Q: Which surface of the target does this nanobody cover? The target is the probable RPABC3 subunit of DNA-directed RNA polymerases I, II and III from Caenorhabditis briggsae.

Target: MAGIIFDDMFSVKSVDPDGKKFDRVSRYFCDAESFKMELIIDINSQIYPLKQNDKFRLVLATTLREDGLADEGEYDPKAEYPRIKQYEYVMYGKVYRLEDDDSGTDGGQLAAYASFGGLLMRLKGEAINLHGFEVDMNLYLLMKKTDF

Starting nanobody: EVQLVESGGGLVQAGGSLRLFCAASGFTISDANMAWLRQAPGKRREWVALIRYNGRTFYAKSVKDRFTISRDNAKNTVSLQMNSLKPEDTAIYFCAKLPGPYSIEPDSWGQGTQVTVSS

A: It covers the target's N-terminus and the region from Glu126 to Met137, which includes a short helix. The binder's CDR2 lies against target Ile128, His131 and Glu134, while CDR3 reaches target Ile4 and Ile5. Numbering is sequential along each chain, and mutations are always in the binder. All structures and outcomes here are computed, not measured.

Q: Would Arg52→Asn/Arg56→His/Tyr102→Met/Ser103→Met be expected to raise or lower binding relative to the start?

A: Lower it, most likely. The arginines it removes form salt bridges with target Glu134 and Asp100, and binder Tyr102 hydrogen-bonds to that same glutamate. Losing these may matter, but the mutant cannot be placed reliably, and no single mutation can be blamed.

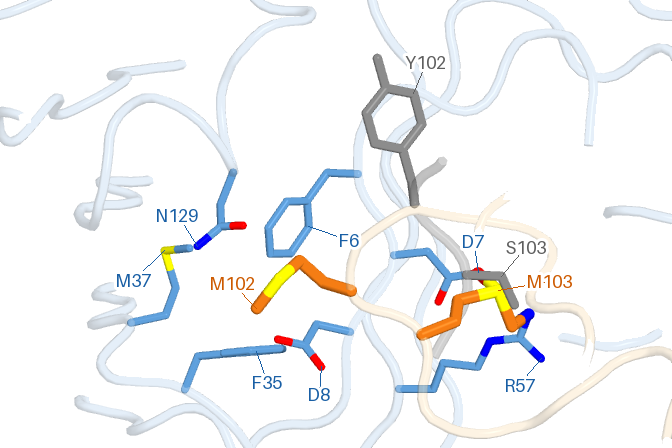
Tyr102→Met/Ser103→Met near target Phe6, Asp7 and Phe35, with the old binder overlaid on the new pose, old side chains gray, new ones orange and target residues blue. These views use one predicted model apiece and draw its polar contacts as dashes; only those that persist from model to model count as bonds in the text.

Q: Does Arg52→Tyr/Tyr53→Asn/Arg56→Asp/Tyr59→Met weaken the interaction?

A: Yes, it is predicted to, and the pose is uncertain. Binder Arg52 and Tyr53, both partners of target Glu134, are replaced, and an acid takes the place of the arginine paired with target Asp100. That plausibly suits this acidic surface poorly.

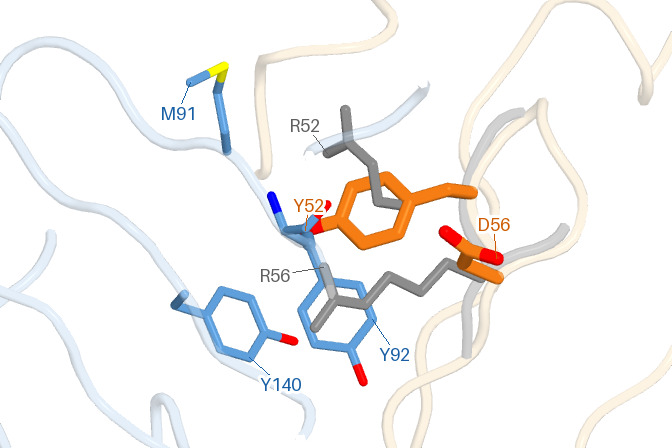
Arg52→Tyr/Arg56→Asp near target Met91, Tyr92 and Tyr140, with the old binder overlaid on the new pose.

Q: How does Ile104→Met compare with the start in affinity?

A: Its predicted affinity falls short. In CDR3, Ile104 rests against target Ile4 and Ile5 and shares a backbone hydrogen bond with the former. Methionine yields no dependable pose, suggesting that isoleucine's branched shape matters beyond its hydrophobicity.

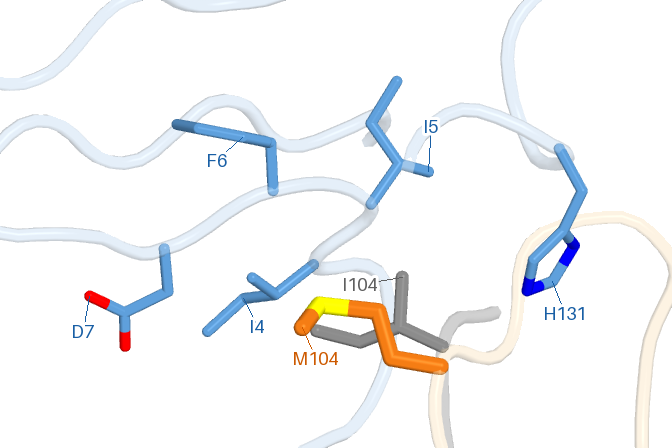
Ile104→Met beside target Ile4, Ile5 and Phe6.

Q: Is binding worse or better with Arg52→Lys/Thr57→Ile/Phe58→Tyr?

A: Far better, by prediction, making this the best design so far. In CDR2, Lys52 keeps the salt bridge to target Glu134 and the hydrogen bond to target His131's backbone. Tyr58 covers target Ala127, Ile128 and His131 as phenylalanine does, and position 57 still has no stable contact. Binder Ile104 gains contact with target His131 but loses its backbone bond, and binder Tyr102 loses its hydrogen bond. These contacts do not explain so large a gain.

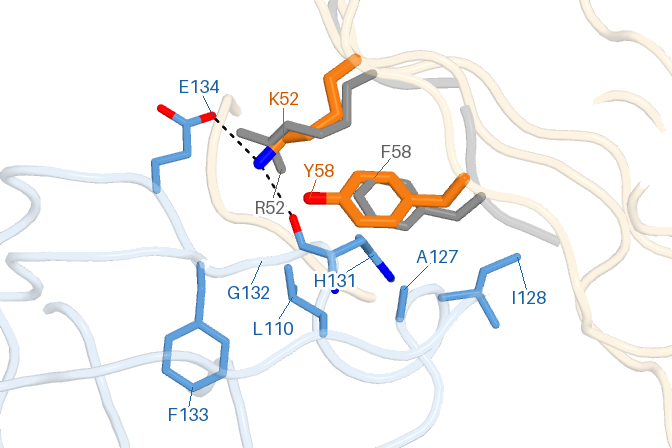
Phe58→Tyr/Arg52→Lys beside target Ile128, His131 and Glu134.

Q: Imagine adding only Ala32→Tyr/Pro99→Ala/Tyr102→Asn to that design. How would affinity compare?

A: It is expected to be lower. Position 32, in CDR1, stays out of contact, while binder Ala99 newly touches target Ala2. Binder Asn102 gives up tyrosine's contact with target Thr62 and hydrogen-bonds to target Gly132 and Glu134. However, CDR2 loses both salt bridges and Tyr53's hydrogen bond, which may outweigh those gains.

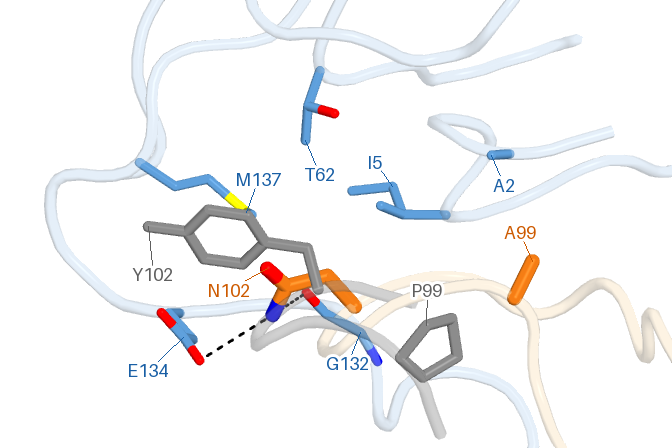
Tyr102→Asn/Pro99→Ala beside target Ala2, Gly132 and Glu134.

Q: Would Asn54→Thr/Tyr102→Asn/Pro106→Val raise or lower binding?

A: Neither; predicted binding is about unchanged. Binder Thr54 loses asparagine's faint contact with target Glu134, and binder position 106 has no steady partner either way. Asn102 makes the same bonds, and CDR2 suffers the same losses. The pose shifts, adding possibly compensating hydrogen bonds from framework Arg44 to target Ser34 and from binder Ile57's backbone to target Thr105.

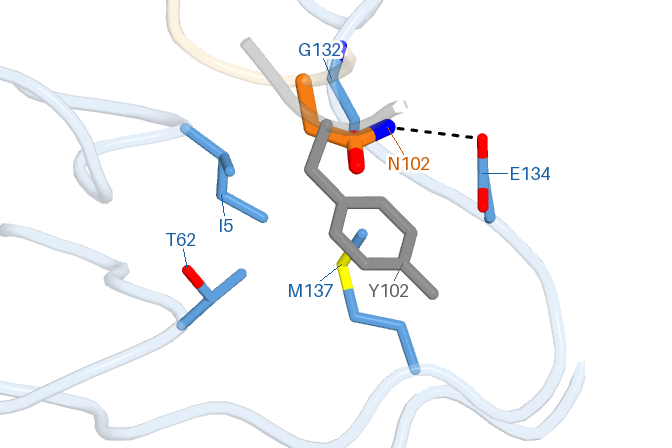
Tyr102→Asn beside target Gly132, Glu134 and Met137.

Q: Does Ala32→Tyr/Pro99→Ala/Tyr102→Asn/Pro106→Val weaken the interaction?

A: No, the modelled interaction is essentially unaffected. Asn102's bonds again accompany the CDR2 losses, and the other mutated residues make no lasting contact. Only Val106 separates this from the earlier Ala32→Tyr design, so it appears to help indirectly.

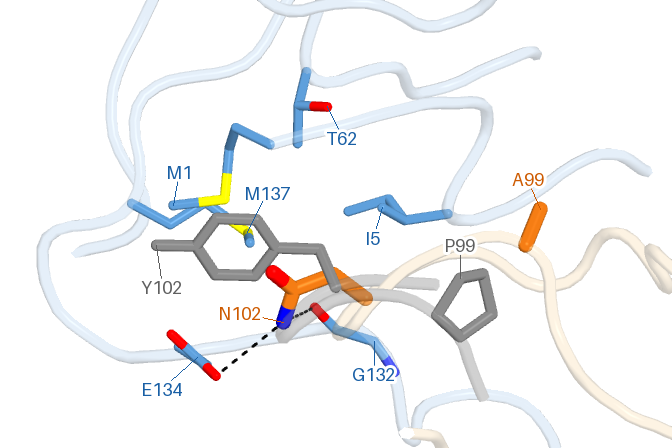
Tyr102→Asn/Pro99→Ala beside target Met1, Gly132 and Glu134.

Q: How does Tyr102→Phe compare with the best design so far?

A: It trails in predicted affinity. Phenylalanine retains the ring's contacts with target Thr62, Glu134 and Met137, while farther away binder Lys61 loses a salt bridge to target Asp106. A polar group may be preferable beside the glutamate, although the local contacts do not show why.

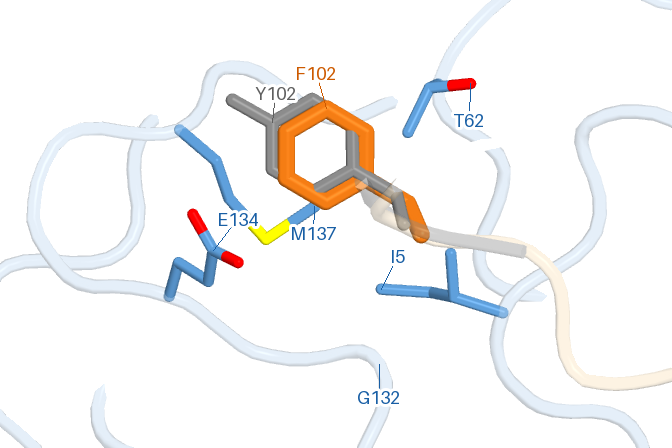
Tyr102→Phe beside target Thr62, Glu134 and Met137.

Q: Is binding worse or better with Asn54→Thr/Pro99→Ala/Tyr102→Asn/Pro106→Val?

A: Better, in the prediction, and all four mutations carry forward. The pose shifts, and Asn102 bonds to target Gly132 and Glu134, with the familiar CDR2 losses. Binder Thr54 and Val106 have no steady partners, but binder Ala99 and Ser103 now meet target Ala2, and Ser103 hydrogen-bonds to target Met1's backbone. Without Pro99→Ala this set only ties, so alanine helps in this combination, perhaps by letting CDR3 settle against the N-terminus.

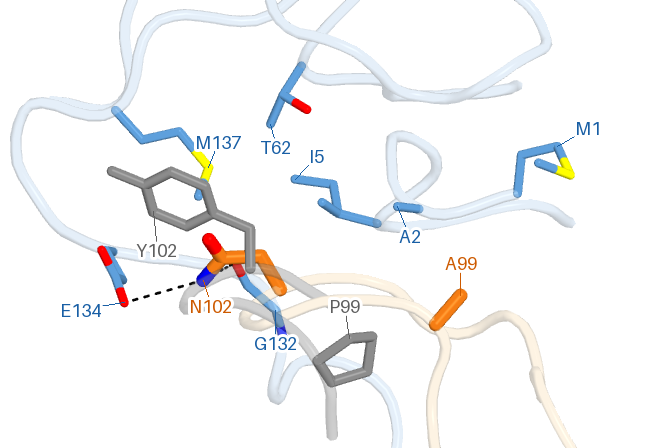
Tyr102→Asn/Pro99→Ala beside target Met1, Ala2, Gly132 and Glu134.

Q: Suppose this new design differs only by Asn102→Tyr. How would its affinity compare?

A: Its computed affinity is lower. Tyrosine lies against target Gly132, Glu134 and Met137 but makes neither of asparagine's hydrogen bonds. In this pose, a short polar side chain seems more useful than a ring.

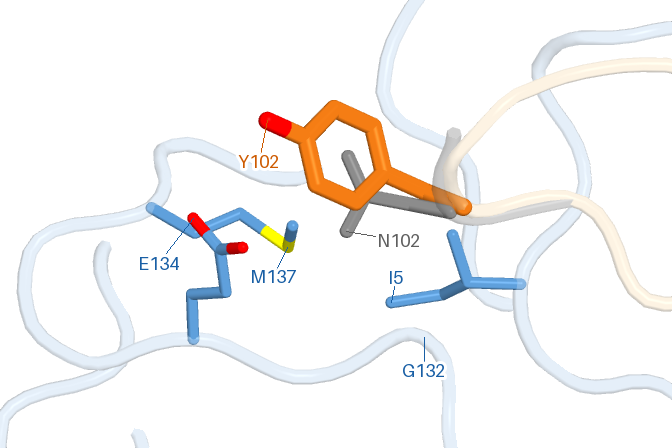
Asn102→Tyr beside target Gly132, Glu134 and Met137.

Q: Would Ile29→Val/Ala32→Tyr/Asn33→Asp/Val106→Ile raise or lower binding?

A: Neither; binding is expected to stay about level, so these are not kept. None of these CDR1 and CDR3 positions consistently touches the target, before or after. Nearby changes may cancel: binder Asn102 loses its bond to target Gly132, while binder Ser103 exchanges target Met1 and Ala2 for a bond to target His131.

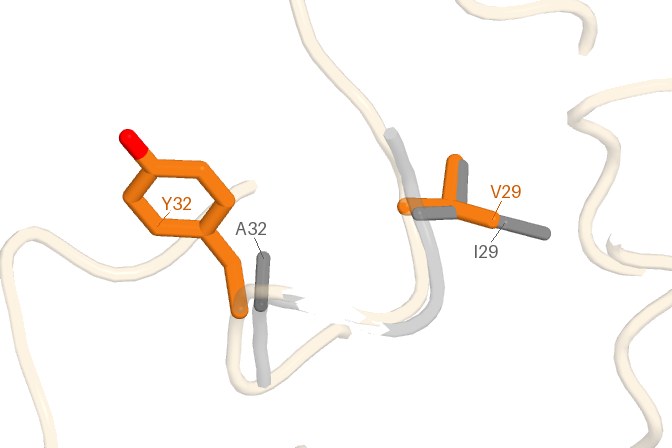
Ile29→Val/Ala32→Tyr, with no target residue close enough to draw.

Q: Does Tyr59→Glu/Ser103→Ile/Ile104→Met/Glu105→Leu weaken the interaction?

A: Yes, the predicted loss is large, and no trustworthy pose emerges. Before mutation, binder residues 103 to 105 grip the target's N-terminal segment, and binder Tyr59 leans on target Asp106. Disturbing that grip and placing an acid beside the aspartate could both contribute.

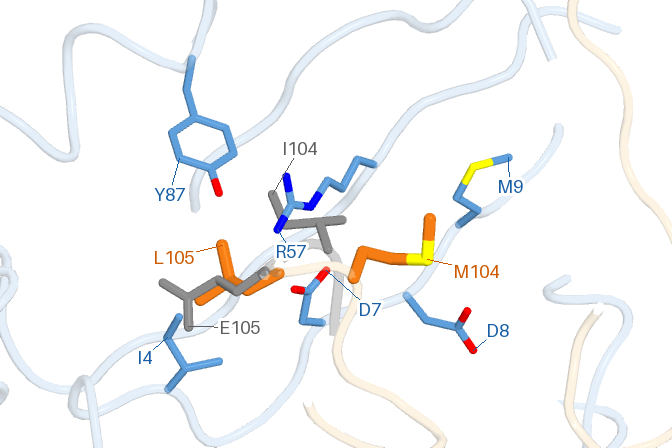
Ile104→Met/Glu105→Leu near target Ile4, Asp7 and Met9, with the old binder overlaid on the new pose.

Q: How does Tyr59→Asn compare with the best design so far?

A: It comes out ahead in predicted affinity and is kept. At this CDR2 position, asparagine preserves the contact with target Asp106 and the backbone bond to target Gly107. It adds a hydrogen bond to that aspartate and a backbone bond to target Thr105. The smaller, neutral amide probably fits this polar loop more closely.

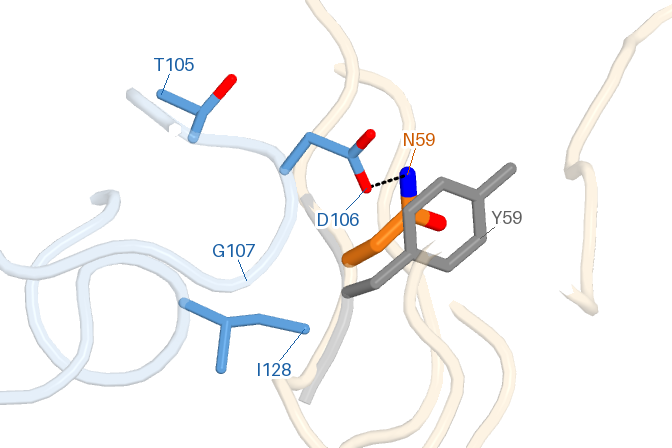
Tyr59→Asn beside target Thr105, Asp106 and Gly107.

Q: Is binding worse or better with Arg56→Lys/Asn59→Tyr/Ala99→Pro?

A: Far worse, as modelled. Binder position 56 only grazes the target either way. Tyr59 forfeits asparagine's added bonds, binder Ile57 and Tyr58 lose hold of target Thr105, and Pro99 touches target Met1 instead of Ala2. Undoing two helpful mutations together plausibly explains the drop.

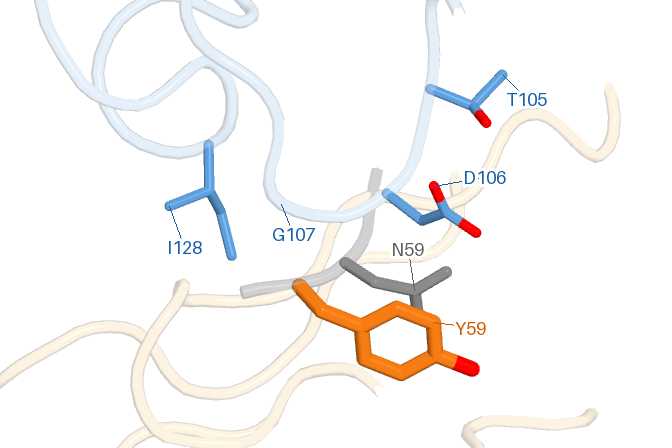
Asn59→Tyr beside target Thr105, Asp106 and Gly107.

Q: Imagine only Ile104→Tyr added to the best design so far. What happens to affinity?

A: It is predicted to fall sharply. By now binder Ile104 lies along target Ile4, Ile5, Phe6 and Asp7, with its backbone bond restored. Tyrosine may be too bulky there, though the resulting pose is too uncertain to tell.

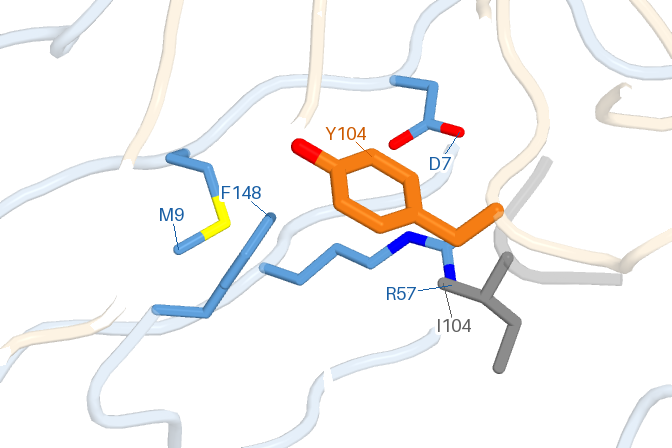
Ile104→Tyr near target Asp7, Met9 and Arg57, with the old binder overlaid on the new pose.

Q: Would Ile29→Val/Arg56→Glu/Asn59→Tyr/Ile104→Gly raise or lower binding?

A: Lower it greatly, according to the prediction, with no reliable placement. Binder positions 29 and 56 have little or no contact to lose. Removing Ile104's side chain and replacing Asn59 at the target loop are likelier causes, but their effects cannot be separated.

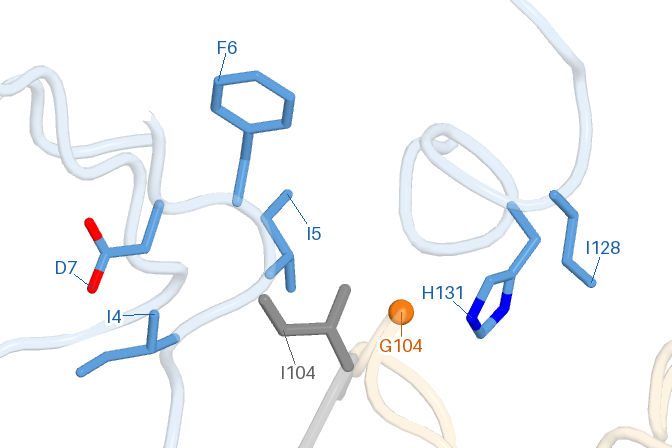
Ile104→Gly beside target Ile4, Ile5, Phe6 and Asp7.

Q: Which design is best overall?

A: The one carrying Arg52→Lys/Asn54→Thr/Thr57→Ile/Phe58→Tyr/Tyr59→Asn/Pro99→Ala/Tyr102→Asn/Pro106→Val. It is predicted to bind far better than the start, with moderate confidence in the interface.

Final sequence: EVQLVESGGGLVQAGGSLRLFCAASGFTISDANMAWLRQAPGKRREWVALIKYTGRIYNAKSVKDRFTISRDNAKNTVSLQMNSLKPEDTAIYFCAKLAGPNSIEVDSWGQGTQVTVSS

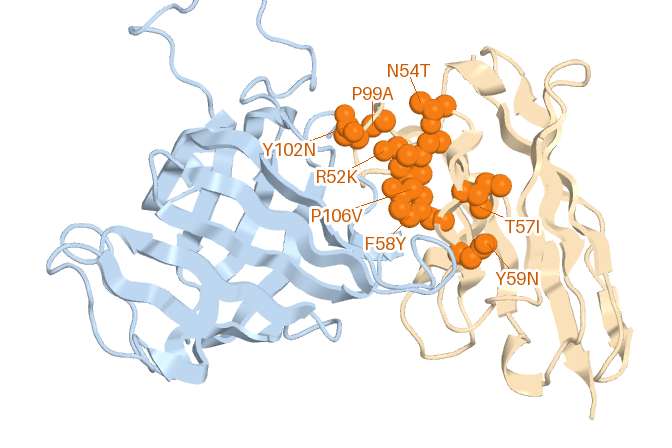
The final complex, with the target pale blue, the binder pale orange and side chains that differ from the start as orange spheres.

Q: What does this target want from a binder?

A: In CDR3, the predictions favor branched, hydrophobic Ile104 along the target's N-terminal segment, with Ser103 bonding to that segment's backbone. They also favor a short amide at 102, facing target Gly132 and Glu134, and a small alanine at 99, though that pair brings a gain only in the design that also has Thr54 and Val106.

In CDR2, they favor Asn59 against the target's Thr105 to Gly107 loop, plus a trio assessed only together: Lys52 reaching target His131's backbone, Ile57, and aromatic Tyr58 over target Ala127 and Ile128.

They disfavor methionine or tyrosine at binder position 104, a return to aromatic rings at 59 or 102 and, less certainly, acidic side chains at 56 or 59 near the target's aspartates.